The starting design was a 67-residue minibinder against the EFTu/EF1A C-terminal domain-containing protein from Nonomuraea. It laid the edge of its sheet along an arginine-rich target loop, while several hydrophobic side chains rested on the target's N-terminal helical region. All structures here are computed, and the outcomes come from predictions, with no affinity measured.

Target sequence: MSKMDDFQGDQRRLLREMLTSGEPHFEVRLTLVKTEEGGRQGRIVHGYRPQLWIGQRLASGDMIHWDSRLYPRSDRGIKPGETGKALMFLLSLPSAVLQVGEHLEFYEGRRRVAIGEVLSAVNLP

Starting binder: MDNFYNFAEDGIFYIYKGDDSIPLVQAKLSDFDSKEELVKYANTELSKKGYRAFLNKYGFIEVERIQ

Folding the sequences together gives this model.
């Protein structure tokens, strides 16, 4: 019955519940590509779904992308050109491939929108 | 595929589509008693544009194109 004035508090609660669910995920540091360098016009927020690239390619040379879902730690999200922490959930976890310090790139189609680094892995088998 | 996002800042709720500079929906959070009422309001504006908002299974607000 809370007033909607605490919308961000509710978003944080939902994220905390996801964290404690036992679902495998990663904590990452993200730097969004600046708008003037070809990145997004707007910030990213909870539930953002970019394509993840971790350096894998088919024999053809085409990138192998993985669906990702990102939840920035900041209630305000992350703006183009900013660096921030986020949780990253994957549909299929390539756990043997991702290590702490692993370099990440994020795409919307052919556009790179962010780079990142794995800070930790949580609840991986 | 359309890429939507939403957030609140300084008591104002926003829904954006992709990289658009003008939001699809802007609303004062204090005007609503619940997230459900906010989504209902958002839908009065979104439906005019062929979209709808809903709460996903985790309780986050999402937007999709009406098919």
């Amino acid at each position: 019955m809370s007033k909607m004035d605490d919308f961000q508090g509710d978003q944080r609660r939902l994220l905390r519940e996801m964290l404690t669910s036992g679902e495998p995920h990663f904590e990452v540091r993200l730097t969004l590509v600046k708008t003037e360098e070809g990145g997004r016009q707007g910030r990213i927020v909870h539930g953002y779904r970019p394509q993840l690239w971790i350096g894998q390619r088919l024999a053809s040379g085409d990138m192998i992308h993985w669906d990702s879902r990102l939840y920035p730690r900041s209630d305000r999200g992350i703006k183009p050109g900013e660096t921030g922490k986020a949780l990253m959930f994957l549909l299929s976890l390539p756990s043997a491939v991702l290590q702490v310090g692993e370099h990440l790139e994020f795409y919307e189609g052919r556009r790179r929108v962010a780079i990142g680094e794995v800070l930790s892995a949580v609840n991986l088998p | 595929m359309d890429n939507f996002y939403n957030f609140a800042e300084d008591g104002i709720f926003y829904i954006y589509k992709g990289d658009d500079s003008i939001p699809l929906v802007q609303a004062k959070l204090s005007d609503f008693d619940s997230k459900e009422e906010l989504v209902k309001y958002a839908n009065t504006e979104l439906s005019k544009k062929g979209y709808r908002a809903f709460l996903n299974k985790y309780g986050f607000i999402e937007v999709e194109r009406i098919q």

Each step mutated the parent, meaning the best design up to that point.

The first step was E9R. Binder Glu9, on the first strand, formed salt bridges with target Arg43 and Arg76. The mutation was predicted to hurt binding badly, and no reliable pose emerged. Reversing the charge probably turned attraction to those arginines into repulsion.

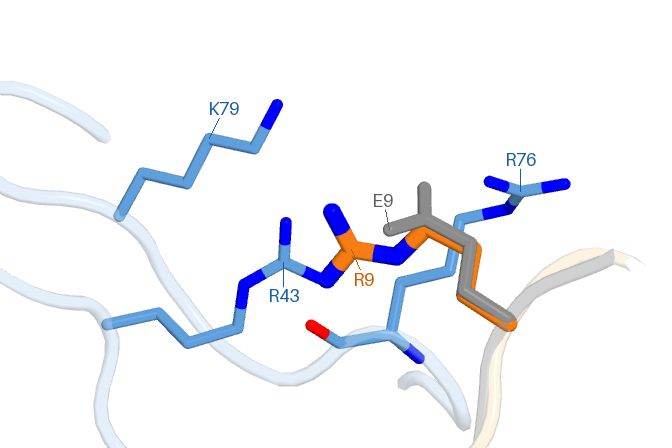
E9R laid onto the parent's pose near target Arg43, Arg76 and Lys79, with the old side chain gray, the new one orange and target residues blue. The close-ups each come from a single predicted structure, whose polar contacts are dashed; a bond that most other predictions lack is treated as absent in the text.

Next came F60H, on the fifth strand. Binder Phe60 sat against target Gln11, Leu14, Met18, His46 and Tyr71. In the model, this mutation severely hindered binding and left the placement uncertain. Histidine is smaller and more polar, so it likely made a poor filler for this partly greasy pocket.

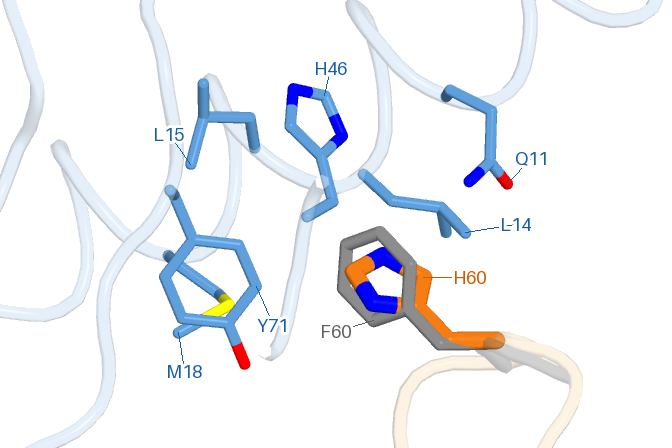
F60H laid onto the parent's pose among target Gln11, Leu14, Met18, His46 and Tyr71.

A8V changed a first-strand alanine that touched target Phe7 and hydrogen-bonded through its backbone to target Gln8. The A8V form was expected to grip the target less tightly, and it had no dependable pose. A branched side chain may have been too bulky for so close an approach.

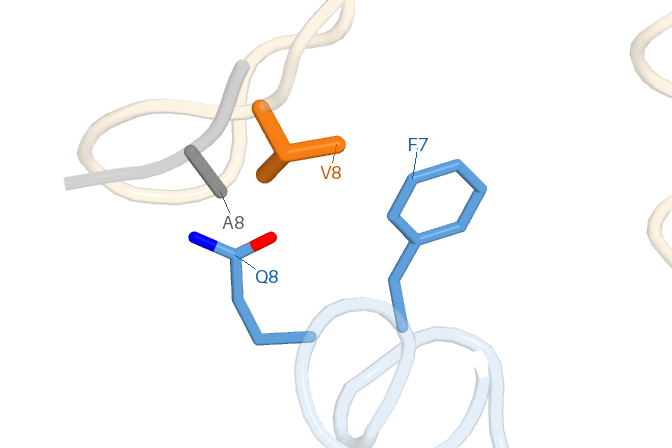
A8V beside target Phe7 and Gln8.

The following step combined F13L, D19G and F60M. Binder Phe13 leaned on target Phe7, and Phe60 occupied the pocket by target Leu14. Binder Asp19, in a loop, paired with target Arg40 and Arg111 and hydrogen-bonded to the Gln41 backbone. The variant was modelled as a badly compromised binder with no settled position. Two aromatic rings and a charge disappeared together, so their shares of the loss could not be separated.

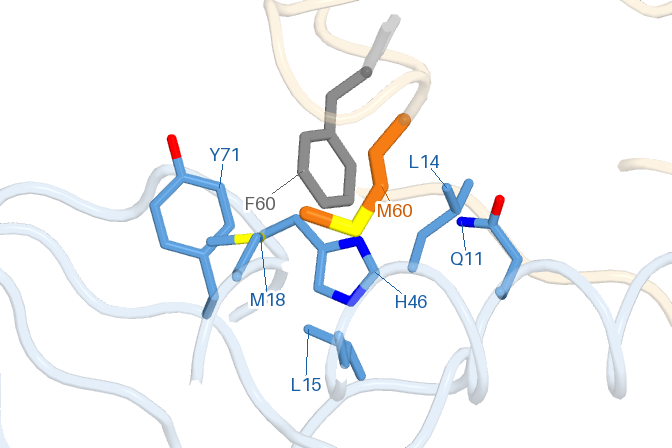
F60M among target Gln11, Leu14, Leu15, Met18, His46 and Tyr71.

Y5E replaced a first-strand tyrosine that rested on target Val45. In terms of predicted binding, it was an improvement, and it became the parent. Glu5 kept the Val45 contact, hydrogen-bonded to that residue's backbone and formed a salt bridge with target Arg40. Elsewhere, binder Asp19 gained a hydrogen bond to the target Gly42 backbone, while binder Glu9 lost its bridge to Arg76. An acid apparently suited this basic loop better than a ring did.

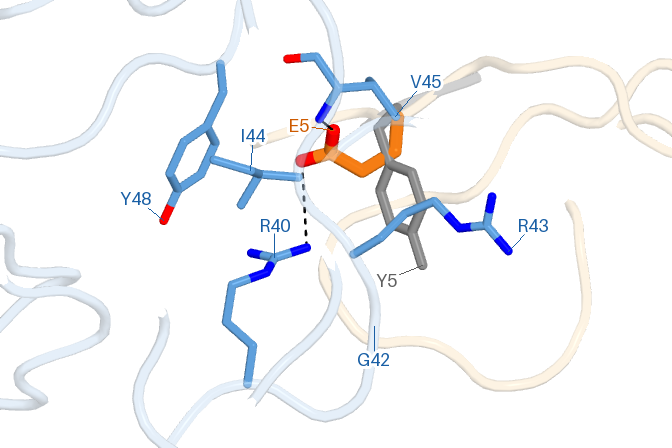
Y5E alongside target Arg40, Gly42, Arg43, Val45 and Tyr48.

E62N was then evaluated on the fifth strand, where binder Glu62 formed a salt bridge with target Arg69. It was computed to hurt binding sharply, and the complex could not be placed with confidence. In this parent, the charge pair may have helped hold the strand in place.

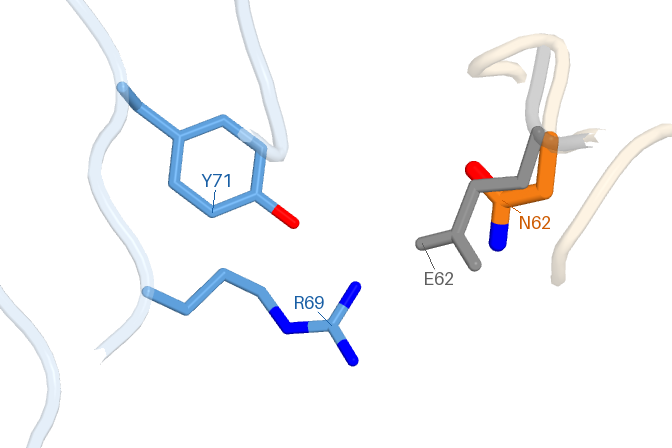
E62N laid onto the parent's pose near target Arg69 and Tyr71.

E9S returned to binder Glu9, now paired only with target Arg43. For this binder, the mutation was predicted to hinder binding greatly, with no trustworthy pose. Since neutral serine fared poorly just as arginine had, losing the acid may have been enough to explain both results.

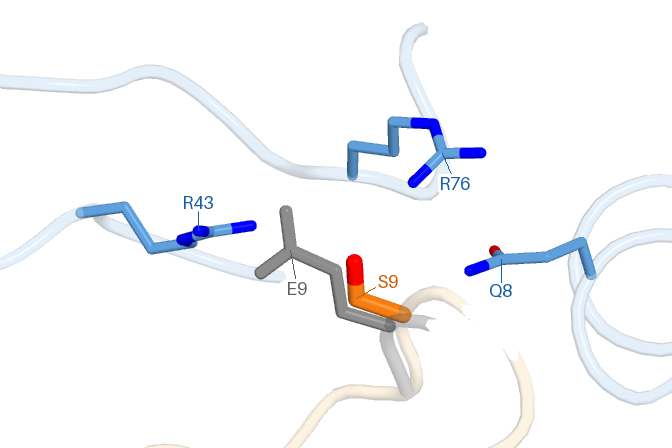
E9S laid onto the parent's pose near target Gln8, Arg43 and Arg76.

F7W, S34W and E62W went in together. Binder Phe7 lay against target Arg43 and Val45, Ser34 grazed target Met4 from a loop, and Glu62 paired with target Arg69. This form was expected to grip far less tightly, and its pose was unresolved. Crowding by three tryptophans or the missing salt bridge could have been responsible.

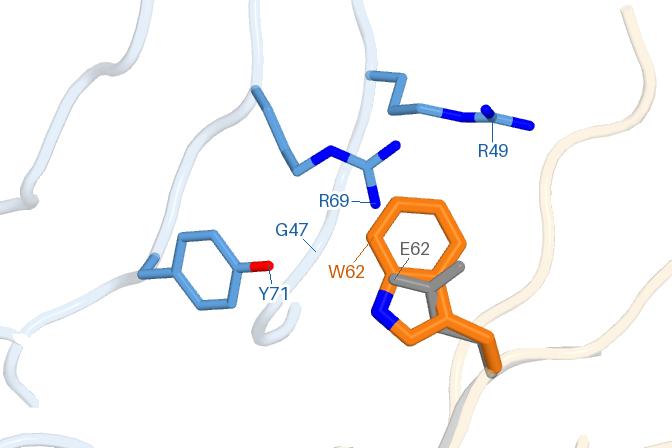
E62W laid onto the parent's pose near target Gly47, Arg49, Arg69 and Tyr71.

G18A added a methyl group to a binder loop glycine that only brushed target Arg40. The variant behaved as a weaker binder in the prediction. Ala18 made faint contact with target Arg40 and Glu108. Binder Glu5 moved its hydrogen bond from the target Val45 backbone to that of Arg43, binder Phe7 left Val45, and Asp19 stopped packing against Arg40. Restricting a flexible glycine may have nudged these neighbors out of position.

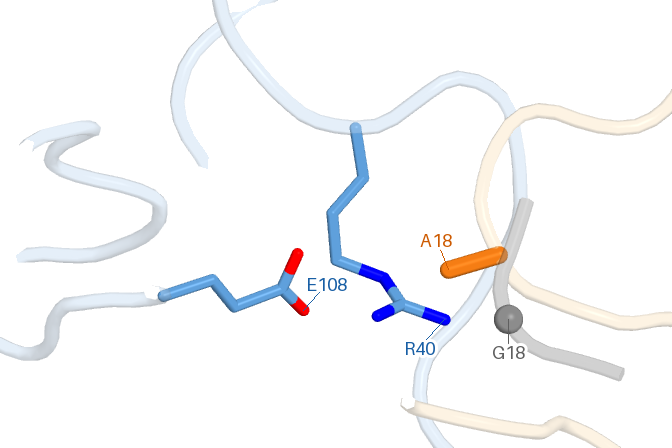
G18A near target Arg40 and Glu108.

The next step combined N3Y, G18A and E62N. Binder Asn3, in the N-terminal loop, touched target Tyr48, while Gly18 skimmed target Arg40 and Glu62 paired with Arg69. Predicted binding improved greatly, and all three mutations were carried forward.

Tyr3 packed against target Tyr48 and Glu108, Ala18 still hardly touched Arg40, and Asn62 hydrogen-bonded to the target His46 backbone. The first strand also rearranged: binder Phe4 made a backbone hydrogen bond to target Arg40, and Glu5 left Arg40 and Val45 for Gly42 and Arg43. Because G18A and E62N had each been unfavorable alone, the larger packing surface of Tyr3 was a tempting explanation. N3Y was never tested alone, though, and the gain may have needed the combination.

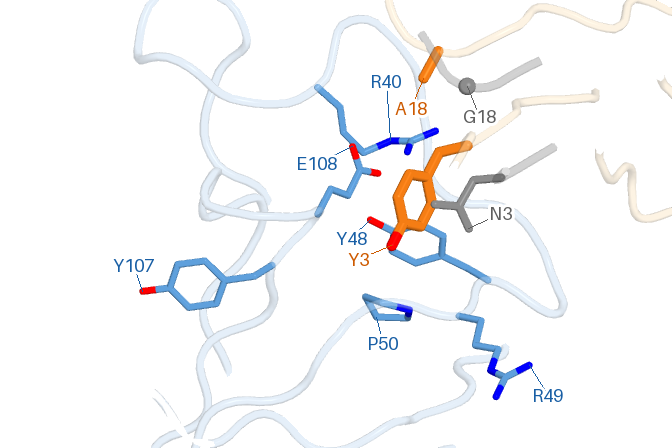
N3Y and G18A with target Arg40, Tyr48, Arg49, Pro50, Tyr107 and Glu108.

F7Y, D33H and N56I followed. Binder Phe7 rested on target Arg43, Asp33 lightly touched target Ser2 from a loop, and Asn56, on the fourth strand, hydrogen-bonded to target Tyr71. The set was predicted to hurt binding badly and gave no reliable pose. Isoleucine cannot make that side-chain hydrogen bond, but either of the other mutations could also have contributed.

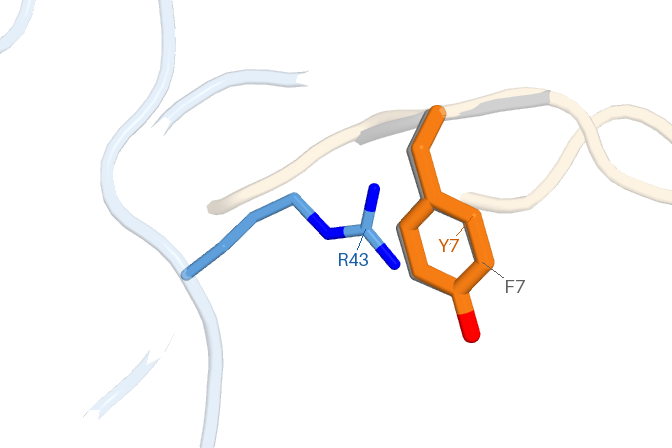
F7Y laid onto the parent's pose beside target Arg43.

E5R reversed the charge of binder Glu5, which now packed against target Gly42 and Arg43 and held Arg43 by both a salt bridge and a hydrogen bond to its backbone. The mutation strongly hindered modelled binding, leaving the placement in doubt. The likely cause was one arginine facing another.

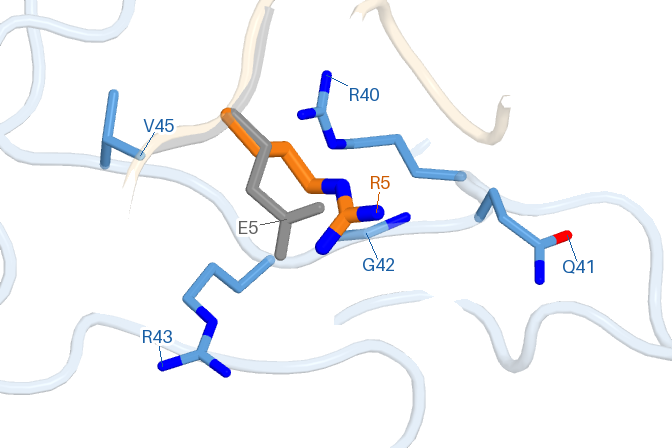
E5R laid onto the parent's pose near target Arg40, Gly42, Arg43 and Val45.

E5Q swapped the same Arg43-bound glutamate for an amide of nearly identical shape. This form was predicted to grip much less tightly. Gln5 hydrogen-bonded to the backbones of target Arg43 and Val45 and packed against Ile44, Val45 and Tyr48, but the salt bridge was gone. Despite some new contacts nearby, binder Tyr3 left target Tyr48, Phe4 lost its bond to Arg40, and Phe7 slid from Arg43 to Val45. The charge seemed to keep the whole strand aligned.

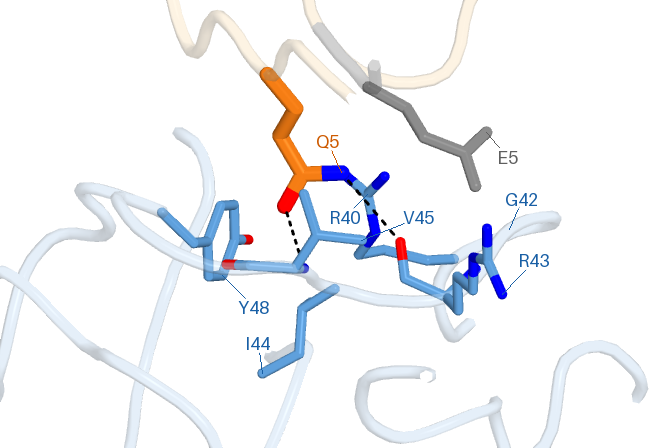
E5Q alongside target Arg40, Gly42, Arg43, Ile44, Val45 and Tyr48.

E5L put a hydrophobic side chain in place of that glutamate next to target Gly42 and Arg43. It was modelled as a far poorer binder, without a dependable pose. Together with the tyrosine, arginine and glutamine results, this suggested that negative charge was what the position needed.

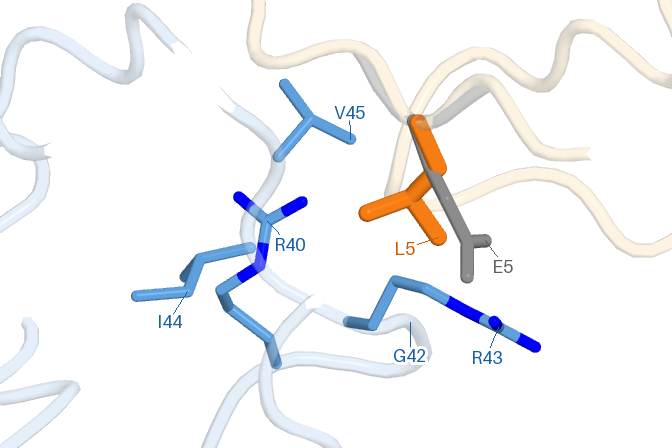
E5L laid onto the parent's pose near target Arg40, Gly42, Arg43 and Val45.

K35R changed a lysine on the binder's first helix that formed a salt bridge with target Asp10. It was a predicted improvement and became the parent. Arg35 kept the bridge, hydrogen-bonded to target Gln11 and packed against target Met4, Phe7 and Leu14. The broad guanidinium group, with its extra hydrogen-bond donors, probably gained enough to offset the like charge of nearby target Arg13.

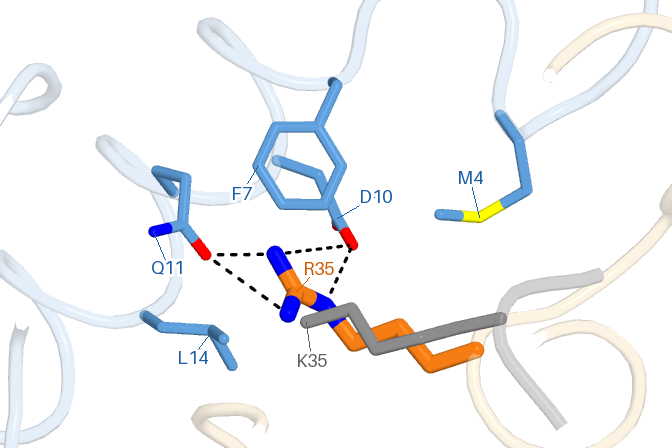
K35R among target Met4, Phe7, Asp10, Gln11 and Leu14.

Y3N, A8V and R35K were then evaluated together. Binder Tyr3 lay on target Tyr48 and Glu108, Ala8 touched target Phe7, and Arg35 held the patch around target Asp10. The combination was computed to hurt binding severely, with no convincing pose. It undid two retained mutations and repeated an unfavorable one, so all three were plausible contributors.

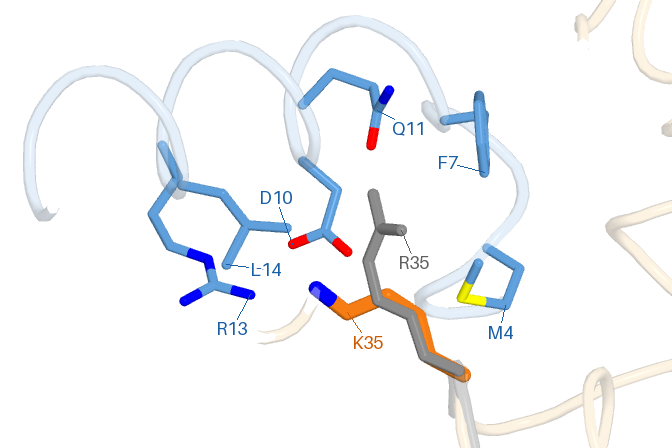
R35K laid onto the parent's pose near target Met4, Phe7, Asp10, Gln11, Arg13 and Leu14.

The best design overall carried N3Y, Y5E, G18A, K35R and E62N. Its modelled interface was confident, and its predicted binding was far better than the start's.

Final binder: MDYFENFAEDGIFYIYKADDSIPLVQAKLSDFDSREELVKYANTELSKKGYRAFLNKYGFINVERIQ

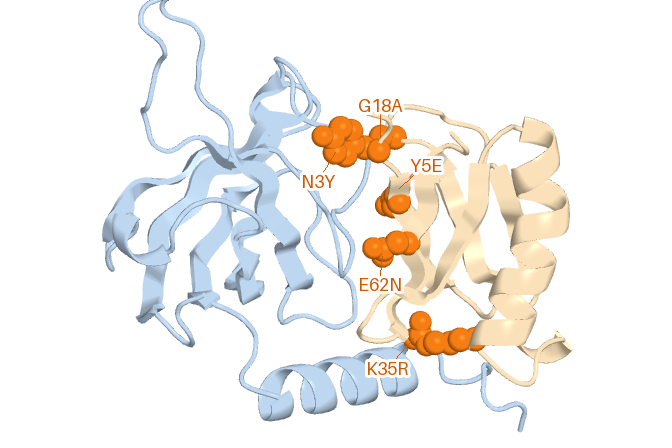
The whole final complex, with the target pale blue, the binder pale orange and side chains that differ from the start as orange spheres.

For this target, the predictions favored acids facing the basic loop, above all binder Glu5 against target Arg43, with Asp19 also pairing with target Arg111. Binder Glu9 mattered in the early parents, although it was not among the final contacts. On the helical side, they favored Phe60 in the pocket by target Leu14 and Tyr71, Arg35 at target Asp10, and a small Ala8 against target Phe7, where binder Phe13 and Leu29 also packed. Binder Tyr3 on target Tyr48 and Asn62 at the His46 backbone were favored as part of a set with Ala18. The changes to avoid were neutral or positive residues at binder positions 5 and 9, histidine at 60, valine at 8, and G18A or E62N on its own.